# A nanobody interface on the flavodoxin-like domain of sulfite reductase

## The starting interface

The starting design is a 117-residue nanobody that lies against its target through CDR2, CDR3 and part of its framework. The target is the flavodoxin-like domain of the sulfite reductase [NADPH] flavoprotein alpha-component from Thiocapsa roseopersicina. Every structure and binding outcome here comes from computation rather than experiment.

Target sequence: ITILFGSQTGNAKAVAEQLGARASEQGMDARVISMGDFNPRKLSKEQWVLIVVSTHGEGEPPENAYALHAFIQDQGAGRLEQLPFAVLGLGDSSYEHFCRTAVDFDRRLAELGAQRILPLQCCALDYRSDTERWSSDAL

Starting design: EVQLVESGGGLVQPGGSLTLSCAASGFTFSDYLMAWYRQAPGKKRELVAFISTRGVAVYMDSVKGRFTISRDNAKNSVYLQMNSLRAEDTAVYYCAASKRLFYVDSWGQGTLVTVSS

Here is the predicted structure of the unmutated complex.
């Protein structure tokens, strides 16, 4: 499994690292990678992808997510047929678009043919409680 | 009370096939991600495959193409079809139920699979 995080203040990174540690405890080969260090063209070669991303301001992606976010939005992005994925969004719910970056990833990955394995979960402020619920919940 | 009961383990020759079953009770089966784990002697328990509440299956590289996980929500059961078995597949196989990714809420007792000549 590859866990990609986009984080401005470290919250999404911390959640991604916790999920990676949990996966490794269960015998998975888990990699936790900053979106800024990930080559977007390798996305189609992944076995299973977990996106952990925050949204800042009026719906802006974190700086380390700019390239990957732009890549999947671009019309020239490759197909991701049958790639299993899940998206977890973090943000400050006082903003109208606090989960926009995660919504973009969730929608666009599915449009490219990827297979959603869990519903998008948007978490505000108290991300530990919500992320624990998200990892097992269905809507 | 939550219960997961595995069956179908046994002795099988290399290259052979075996189907494991797991019968679940005591919870709303359709709300849980179901998984198979295995533990070889002296090794850490490891994930083999899981199947989401919506039927999306994910496999570890070591078993991809040889094993198939499926679920039958009407029978509260999850299955693991194992083909092209190898000696390294010898392990106790455990059924697991999870509401959260990477956090197992309930384990079965395990069923032994031995792949040997």
């Amino acid at each position: 499994i590859t866990i990609l995080f986009g984080s401005q203040t470290g919250n999404a990174k911390a959640v991604a690292e916790q999920l990676g540690a949990r996966a490794s405890e269960q015998g998975m080969d888990a990699r936790v990678i900053s979106m800024g260090d990930f080559n977007p063209r390798k996305l189609s070669k992944e076995q299973w992808v977990l996106i952990v991303v925050s949204t800042h301001g009026e719906g802006e992606p974190p700086e380390n997510a700019y390239a990957l976010h732009a890549f999947i939005q671009d019309q020239g992005a490759g197909r991701l047929e049958q790639l299993p994925f899940a998206v977890l969004g973090l943000g400050d719910s006082s903003y109208e678009h606090f989960c926009r970056t995660a919504v973009d990833f969730d929608r666009r990955l599915a449009e490219l043919g990827a297979q959603r394995i869990l519903p998008l979960q948007c978490c505000a402020l108290d991300y530990r409680s919500d992320t624990e619920r998200w990892s097992s919940d269905a809507l | 009370e939550v219960q997961l009961v595995e069956s179908g383990g046994g002795l099988v020759q290399p290259g052979g096939s075996l189907t494991l079953s797991c019968a679940a009770s005591g919870f709303t089966f359709s709300d849980y991600l179901m998984a198979w784990y295995r533990q070889a002697p002296g090794k850490k328990r490891e994930l083999v495959a899981f199947i989401s509440t919506r039927g999306v299956a994910v496999y570890m590289d070591s078993v991809k193409g040889r094993f198939t996980i499926s679920r039958d929500n009407a029978k509260n059961s999850v299955y693991l079809q194992m083909n092209s078995l190898r000696a390294e597949d010898t392990a106790v196989y455990y059924c697991a139920a999870s509401k959260r990714l990477f956090y197992v809420d309930s384990w079965g007792q395990g069923t032994l699979v031995t792949v040997s000549s």

Numbering is sequential along each chain, not by an antibody scheme. In CDR3, binder Phe102 sits among target Ile1, Leu19, Arg22, Ala23, Met28 and Trp48, while binder Leu101 meets target Trp48 and Leu118. CDR2 covers target Trp48, Pro84, Gln115 and Ile117. Framework residues Tyr37 and Leu47 hydrogen-bond to target Gln26, at the end of a helix. Each trial modifies the incumbent, the best design so far.

## CDR3 and the target's C-terminal end

Consider K99G in trial 1. Relative to the starting design, predicted affinity is sharply lowered. Binder Lys99 only grazes target Asp137, yet with glycine the binder cannot be placed reliably. So small a contact does not explain the loss; glycine may make the base of CDR3 too flexible.

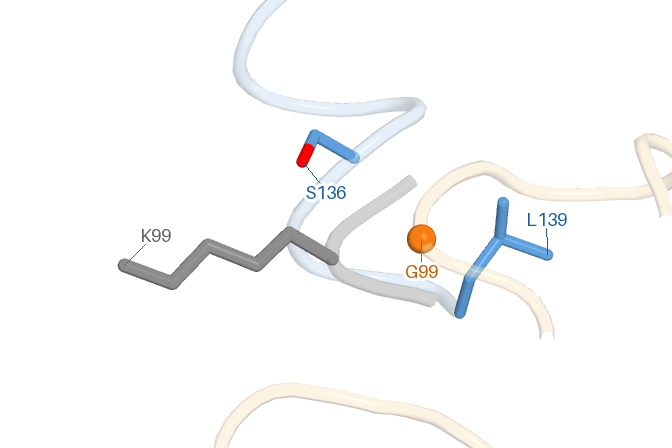
K99G near target Ser136 and Leu139, with the old side chain in gray, the new in orange and target residues in blue. Here and below, any dashes link polar atoms that lie close in one sampled model; some don't hold up in repeat predictions, and the text doesn't count them.

If Y103F is made in trial 2, predicted binding stays about level, and the incumbent stands. Without its hydroxyl, the binder's ring still rests on target Arg22 and also reaches Leu139. The hydroxyl therefore appears dispensable.

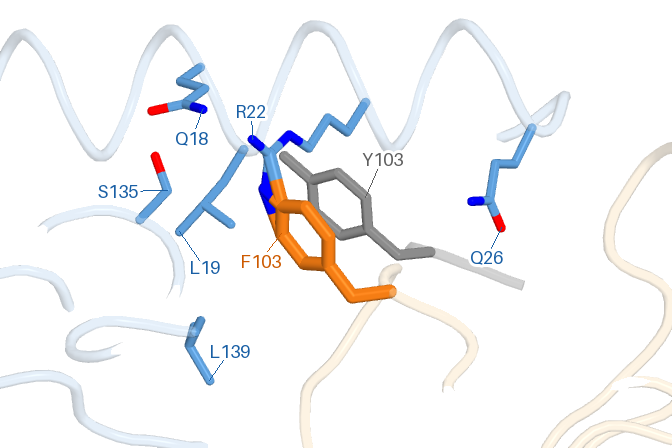
Y103F with target Leu19, Arg22, Gln26 and Leu139.

In trial 3's L33I, R100G and Y103N variant, the binder's modelled hold is essentially unchanged, and nothing is retained. Binder Gly100 trades arginine's packing against target Ser136 for backbone hydrogen bonds to Ser136 and Asp137. Binder Asn103 stays against target Arg22 and adds hydrogen bonds to it and to the Leu139 backbone. Binder Ile33 just brushes target Asp137. The new bonds may only repay the cost of taking these polar groups out of water.

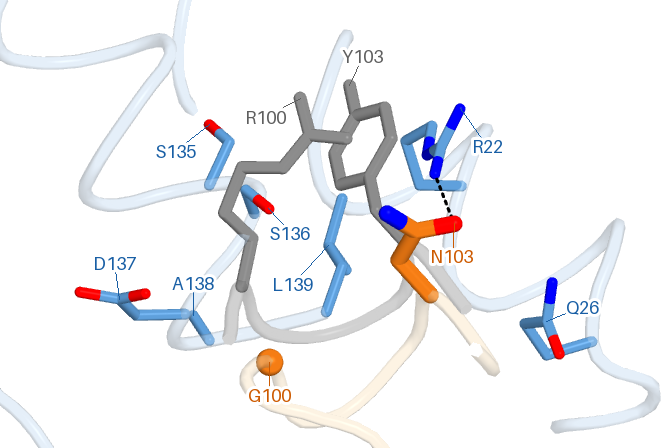
R100G and Y103N with target Arg22, Ser136, Asp137 and Leu139.

## The CDR2 and CDR3 surfaces

Modelled with the target, trial 4's D31N, S52W and K99T variant is seemingly a far weaker binder. No dependable pose emerges. Binder Ser52 lies against target Ile117, where tryptophan may not fit, whereas binder Asp31 has no steady contact. Position 99 of the binder has already proved sensitive, so the cause cannot be assigned to one substitution.

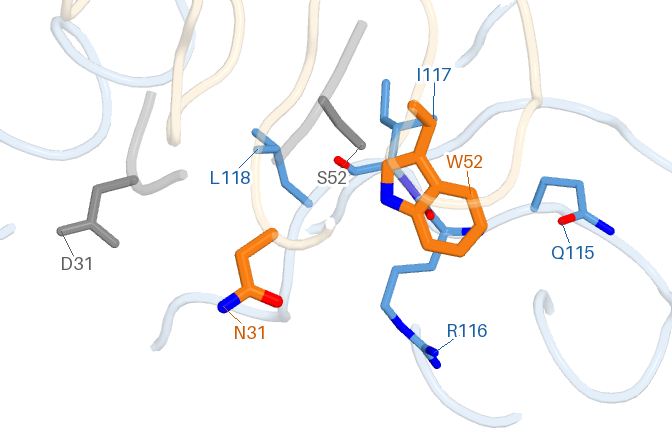
S52W and D31N with target Gln115, Arg116, Ile117 and Leu118.

Consider R54I in trial 5. Predicted affinity is neither appreciably raised nor lowered, so the starting design remains the incumbent. Binder Arg54 skims target Pro119, and isoleucine skims target Arg116 and Ile117 instead. Exchanging one marginal contact for another apparently matters little.

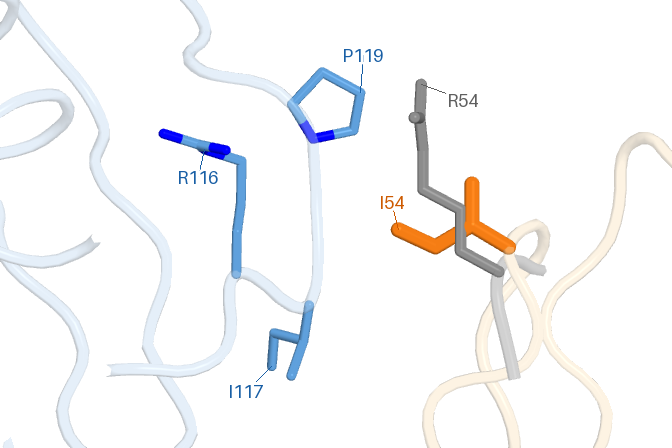
R54I with target Arg116, Ile117 and Pro119.

If Y59V, R100G and Y103N are made in trial 6, predicted binding goes up slightly, and this variant becomes the incumbent. Binder Val59 keeps the backbone hydrogen bond to target Gln47, which needs no tyrosine ring. Binder positions 100 and 103 give up their packing against target Ser136 and Arg22 and only graze Leu139. Meanwhile, binder Phe102 exchanges target Trp48 for target Leu50. Smaller neighbours may let its ring settle differently, but no substitution can be credited alone.

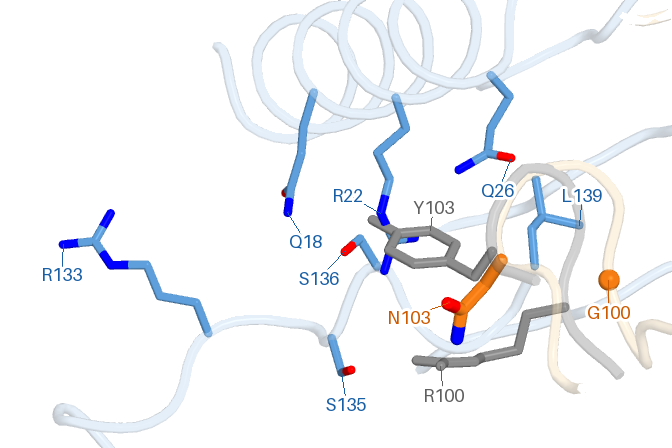
R100G and Y103N with target Arg22, Gln26, Ser136 and Leu139.

In trial 7's V104H variant, the computed hold on the target is about the same, and valine stays. Binder Val104 lightly touches target Gln26, whereas histidine finds no steady partner. The pose shifts: binder Gly100 gains a backbone bond to target Asp137, while binder Phe102 leaves target Ile1 and Leu19. Such gains and losses may cancel.

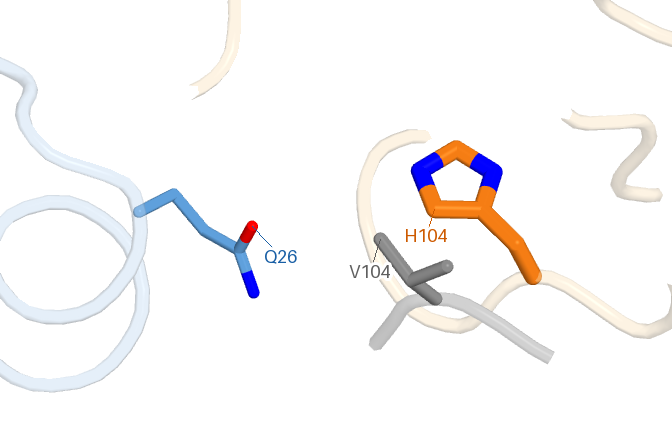
V104H with target Gln26.

Trial 8's V58T, F102V and V104S variant appears, as modelled, to be a much weaker binder. It has no reliable placement. In the incumbent, binder Val58 covers target Trp48 and Pro84, and binder Phe102 fills a largely hydrophobic pocket including target Leu19, Met28 and Leu50. Valine is probably too short for that pocket, while threonine and serine replace nonpolar groups with hydroxyls. These effects are not separated here.

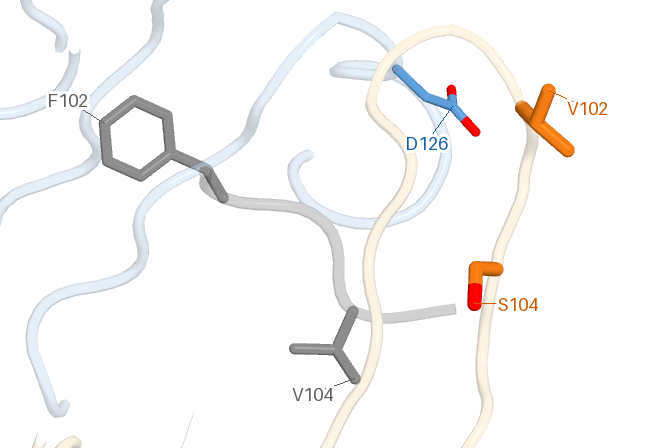
F102V and V104S with target Asp126, the old binder laid onto the new pose.

Consider N103F in trial 9. Relative to the incumbent, predicted affinity is lowered. Binder Phe103 packs against target Arg22 and Leu139, where asparagine makes little contact. However, the pose moves, binder Leu101 loses target Trp48 and Leu118, and binder Asp61 approaches the like charge of target Asp29. Since phenylalanine is tolerated in trial 2, its cost likely depends on the surrounding sequence.

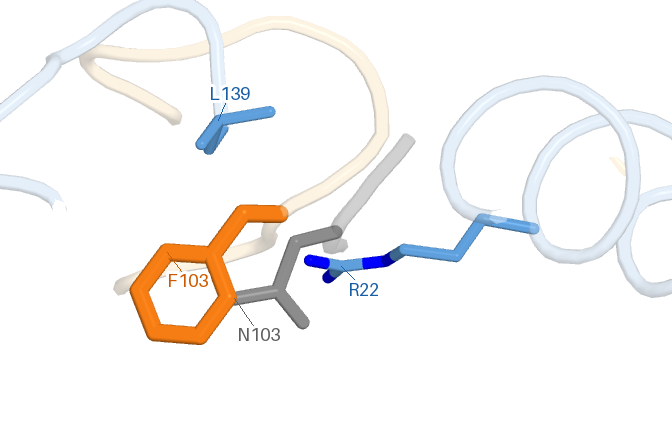
N103F with target Arg22 and Leu139.

## Around the target's Gln115–Pro119 loop

If R54L, A57K and K99L are made in trial 10, predicted binding rises slightly, and all three are carried forward. Binder Arg54 lies near target Arg116 in the incumbent; leucine removes that pairing of positive charges and brushes target Arg116 and Ile117. Relief of repulsion is plausible but not isolated, and R54I is neutral in the starting design. Binder Lys57 and Leu99 make no steady contact, suggesting that position 99 needs a suitable side chain more than a charge.

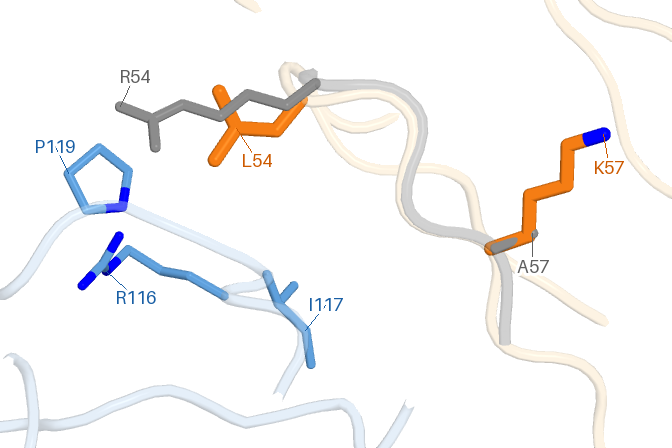
R54L and A57K with target Arg116, Ile117 and Pro119.

In trial 11's L33I variant, the binder's predicted hold is stronger, making it the incumbent. Binder Leu33 has no steady contact, but isoleucine packs against target Leu118. The two are isomers, so branching nearer the backbone probably fits this hydrophobic spot better. In trial 3 the same substitution makes no such contact and accompanies no gain, which suggests that the benefit depends on context.

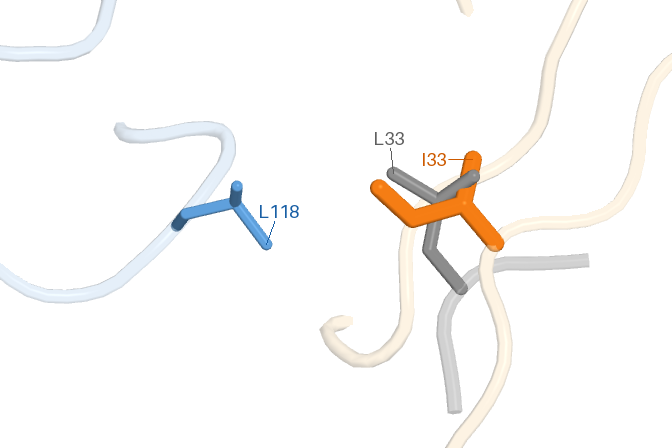
L33I with target Leu118.

Modelled in complex, trial 12's S52M, G100Q and F102E variant seems a far weaker binder. Its pose cannot be established. Glutamate would bring a charge into the pocket that binder Phe102 occupies, methionine removes the hydrogen bond from binder Ser52 to the target Ile117 backbone, and glutamine may restrict the turn at binder Gly100. Any of these could contribute.

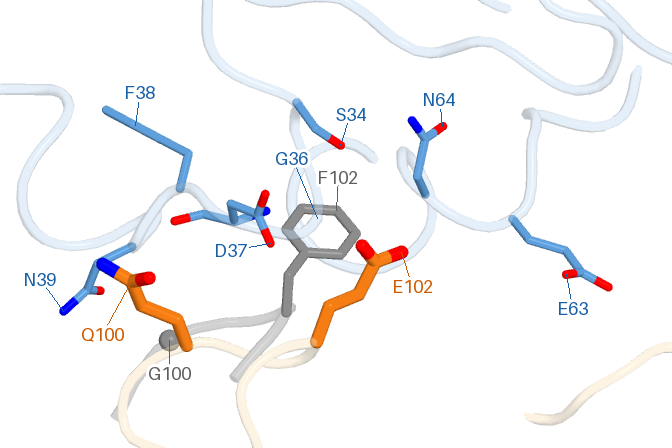
F102E and G100Q with target Asp37, Phe38, Asn39 and Glu63, the old binder laid onto the new pose.

Consider S52N, L54D and V58I in trial 13. Predicted affinity falls far below the incumbent's. Binder Asn52 keeps the hydrogen bond to target Ile117 but loses serine's packing, and binder Asp54 abandons leucine's contacts with target Arg116, Ile117 and Leu118. Although binder Ile58 adds contact with target Ile117, binder Ile33 and Leu101 both lose target Leu118. Poorer coverage of this hydrophobic loop is the likely collective cost.

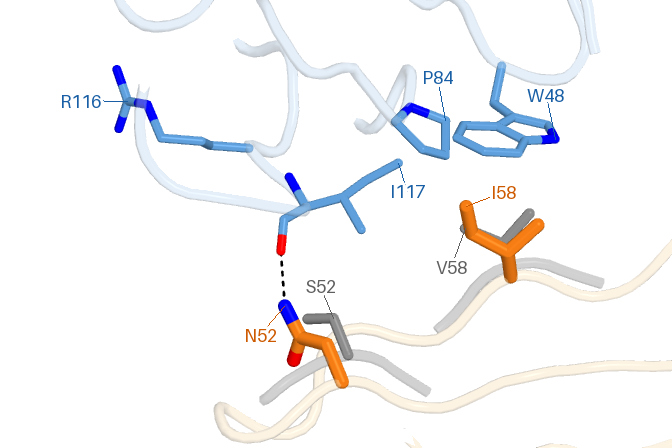
V58I and S52N with target Trp48, Pro84, Arg116 and Ile117.

## The target's pocket and its surroundings

If D105Q is made in trial 14, predicted binding edges up, and the substitution joins the incumbent. Neither side chain contacts the target steadily. Elsewhere, binder Tyr37 and Arg45 gain hydrogen bonds to target Gln26 as binder Phe102 loses its own, and binder Leu101 gains a backbone bond to target Leu139. The effect appears indirect, perhaps a resettling of CDR3 once the charge is removed.

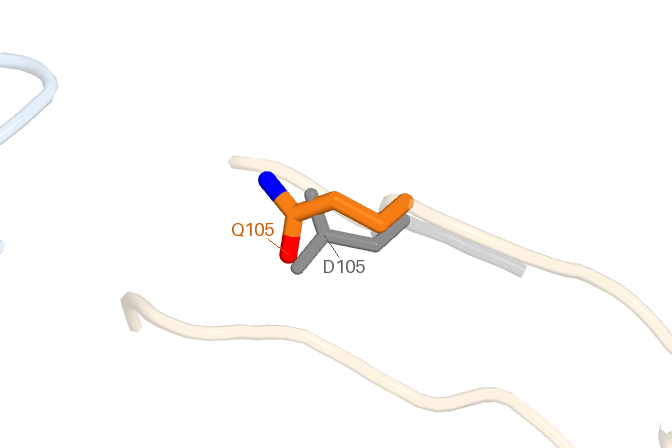
D105Q, with no target residue close enough to be drawn.

In trial 15's F50Y, L101Y and F102Q variant, the modelled hold is much weaker. No trustworthy pose remains. Binder Phe50 and Leu101 ordinarily flank target Trp48, reaching target Ile117 and Leu118 respectively, while binder Phe102 fills the pocket. All three substitutions bring polar groups to mainly nonpolar surfaces, a likely mismatch, though their shares are unknown.

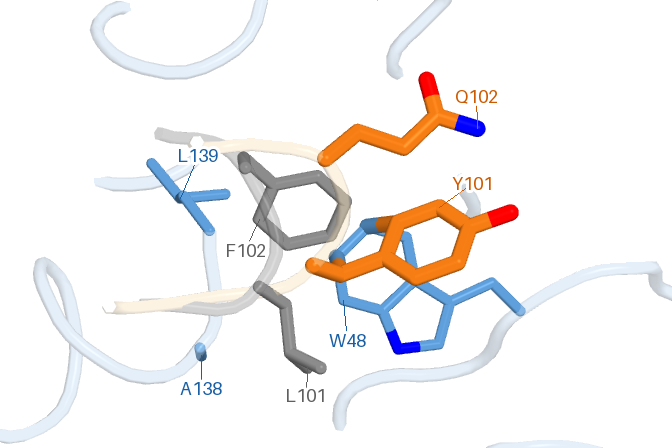
L101Y and F102Q with target Trp48, Ala138 and Leu139, the old binder laid onto the new pose.

Trial 16's F102K variant, modelled with the target, is seemingly a far weaker binder. This substitution alone leaves the binder without a credible placement. Flexible, charged lysine is presumably a poor substitute for a flat ring among target Ile1, Leu19, Ala23, Met28 and Leu50, particularly beside target Arg22. Loss of the ring could likewise account for trials 8, 12 and 15.

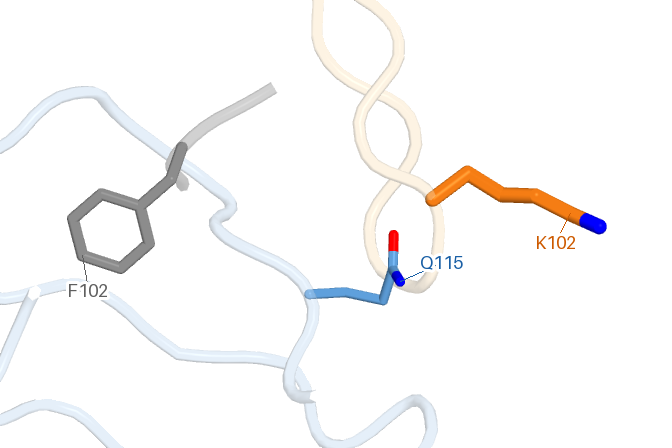
F102K with target Gln115, the old binder laid onto the new pose.

Consider L54D alone in trial 17. Predicted affinity is lowered, and leucine stays. Binder Leu54 rests on target Ile117, Leu118 and Pro119, whereas aspartate makes no steady contact, probably preferring water to this nonpolar patch. Binder Tyr37 and Arg45 also lose their hydrogen bonds to target Gln26. L54D may thus explain part of the larger loss in trial 13.

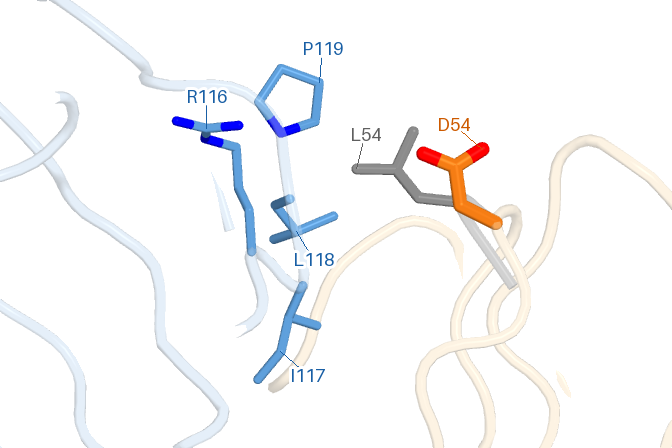
L54D with target Arg116, Ile117, Leu118 and Pro119.

## The whole interface

The best design is that of trial 14, carrying L33I, R54L, A57K, Y59V, K99L, R100G, Y103N and D105Q. It is predicted to bind far better than the starting design, although confidence in its modelled interface is only moderate.

Final design: EVQLVESGGGLVQPGGSLTLSCAASGFTFSDYIMAWYRQAPGKKRELVAFISTLGVKVVMDSVKGRFTISRDNAKNSVYLQMNSLRAEDTAVYYCAASLGLFNVQSWGQGTLVTVSS

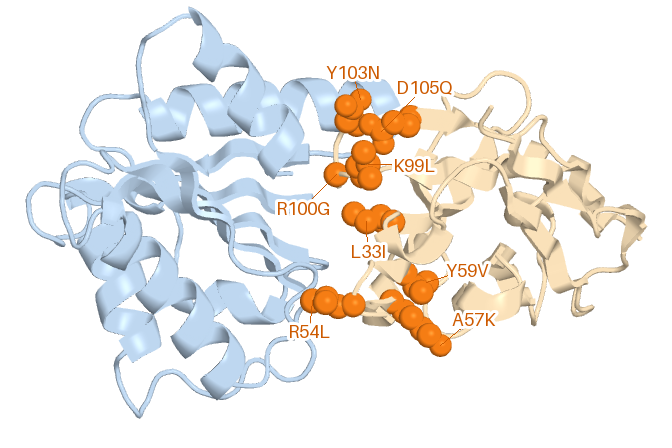
The final complex, with the target in pale blue, the binder in pale orange and side chains that differ from the start as orange spheres.

The predictions favor, above all, phenylalanine at binder position 102, seated in the pocket around target Leu19, Met28 and Leu50. Next comes nonpolar coverage of the target's Ile117–Pro119 stretch by binder Ile33 and Leu54, with a small Ser52 hydrogen-bonding to the target backbone. Binder Phe50, Val58 and Leu101 surround target Trp48, although these positions, like 52, are never varied alone. At the polar rim, binder Tyr37, Arg45 and the CDR3 backbone engage target Gln26. The favored CDR3 also has small residues at 100 and 103 and a neutral glutamine at 105.

The predictions disfavor replacing binder Phe102, placing aspartate at 54 or glycine at 99, and putting phenylalanine at 103 in the remodelled CDR3. Larger residues at binder position 52 are suspect, though only from combined substitutions. Overall, they favor keeping the target's pocket filled and its hydrophobic loop covered, and avoiding extra contacts that come at the expense of either.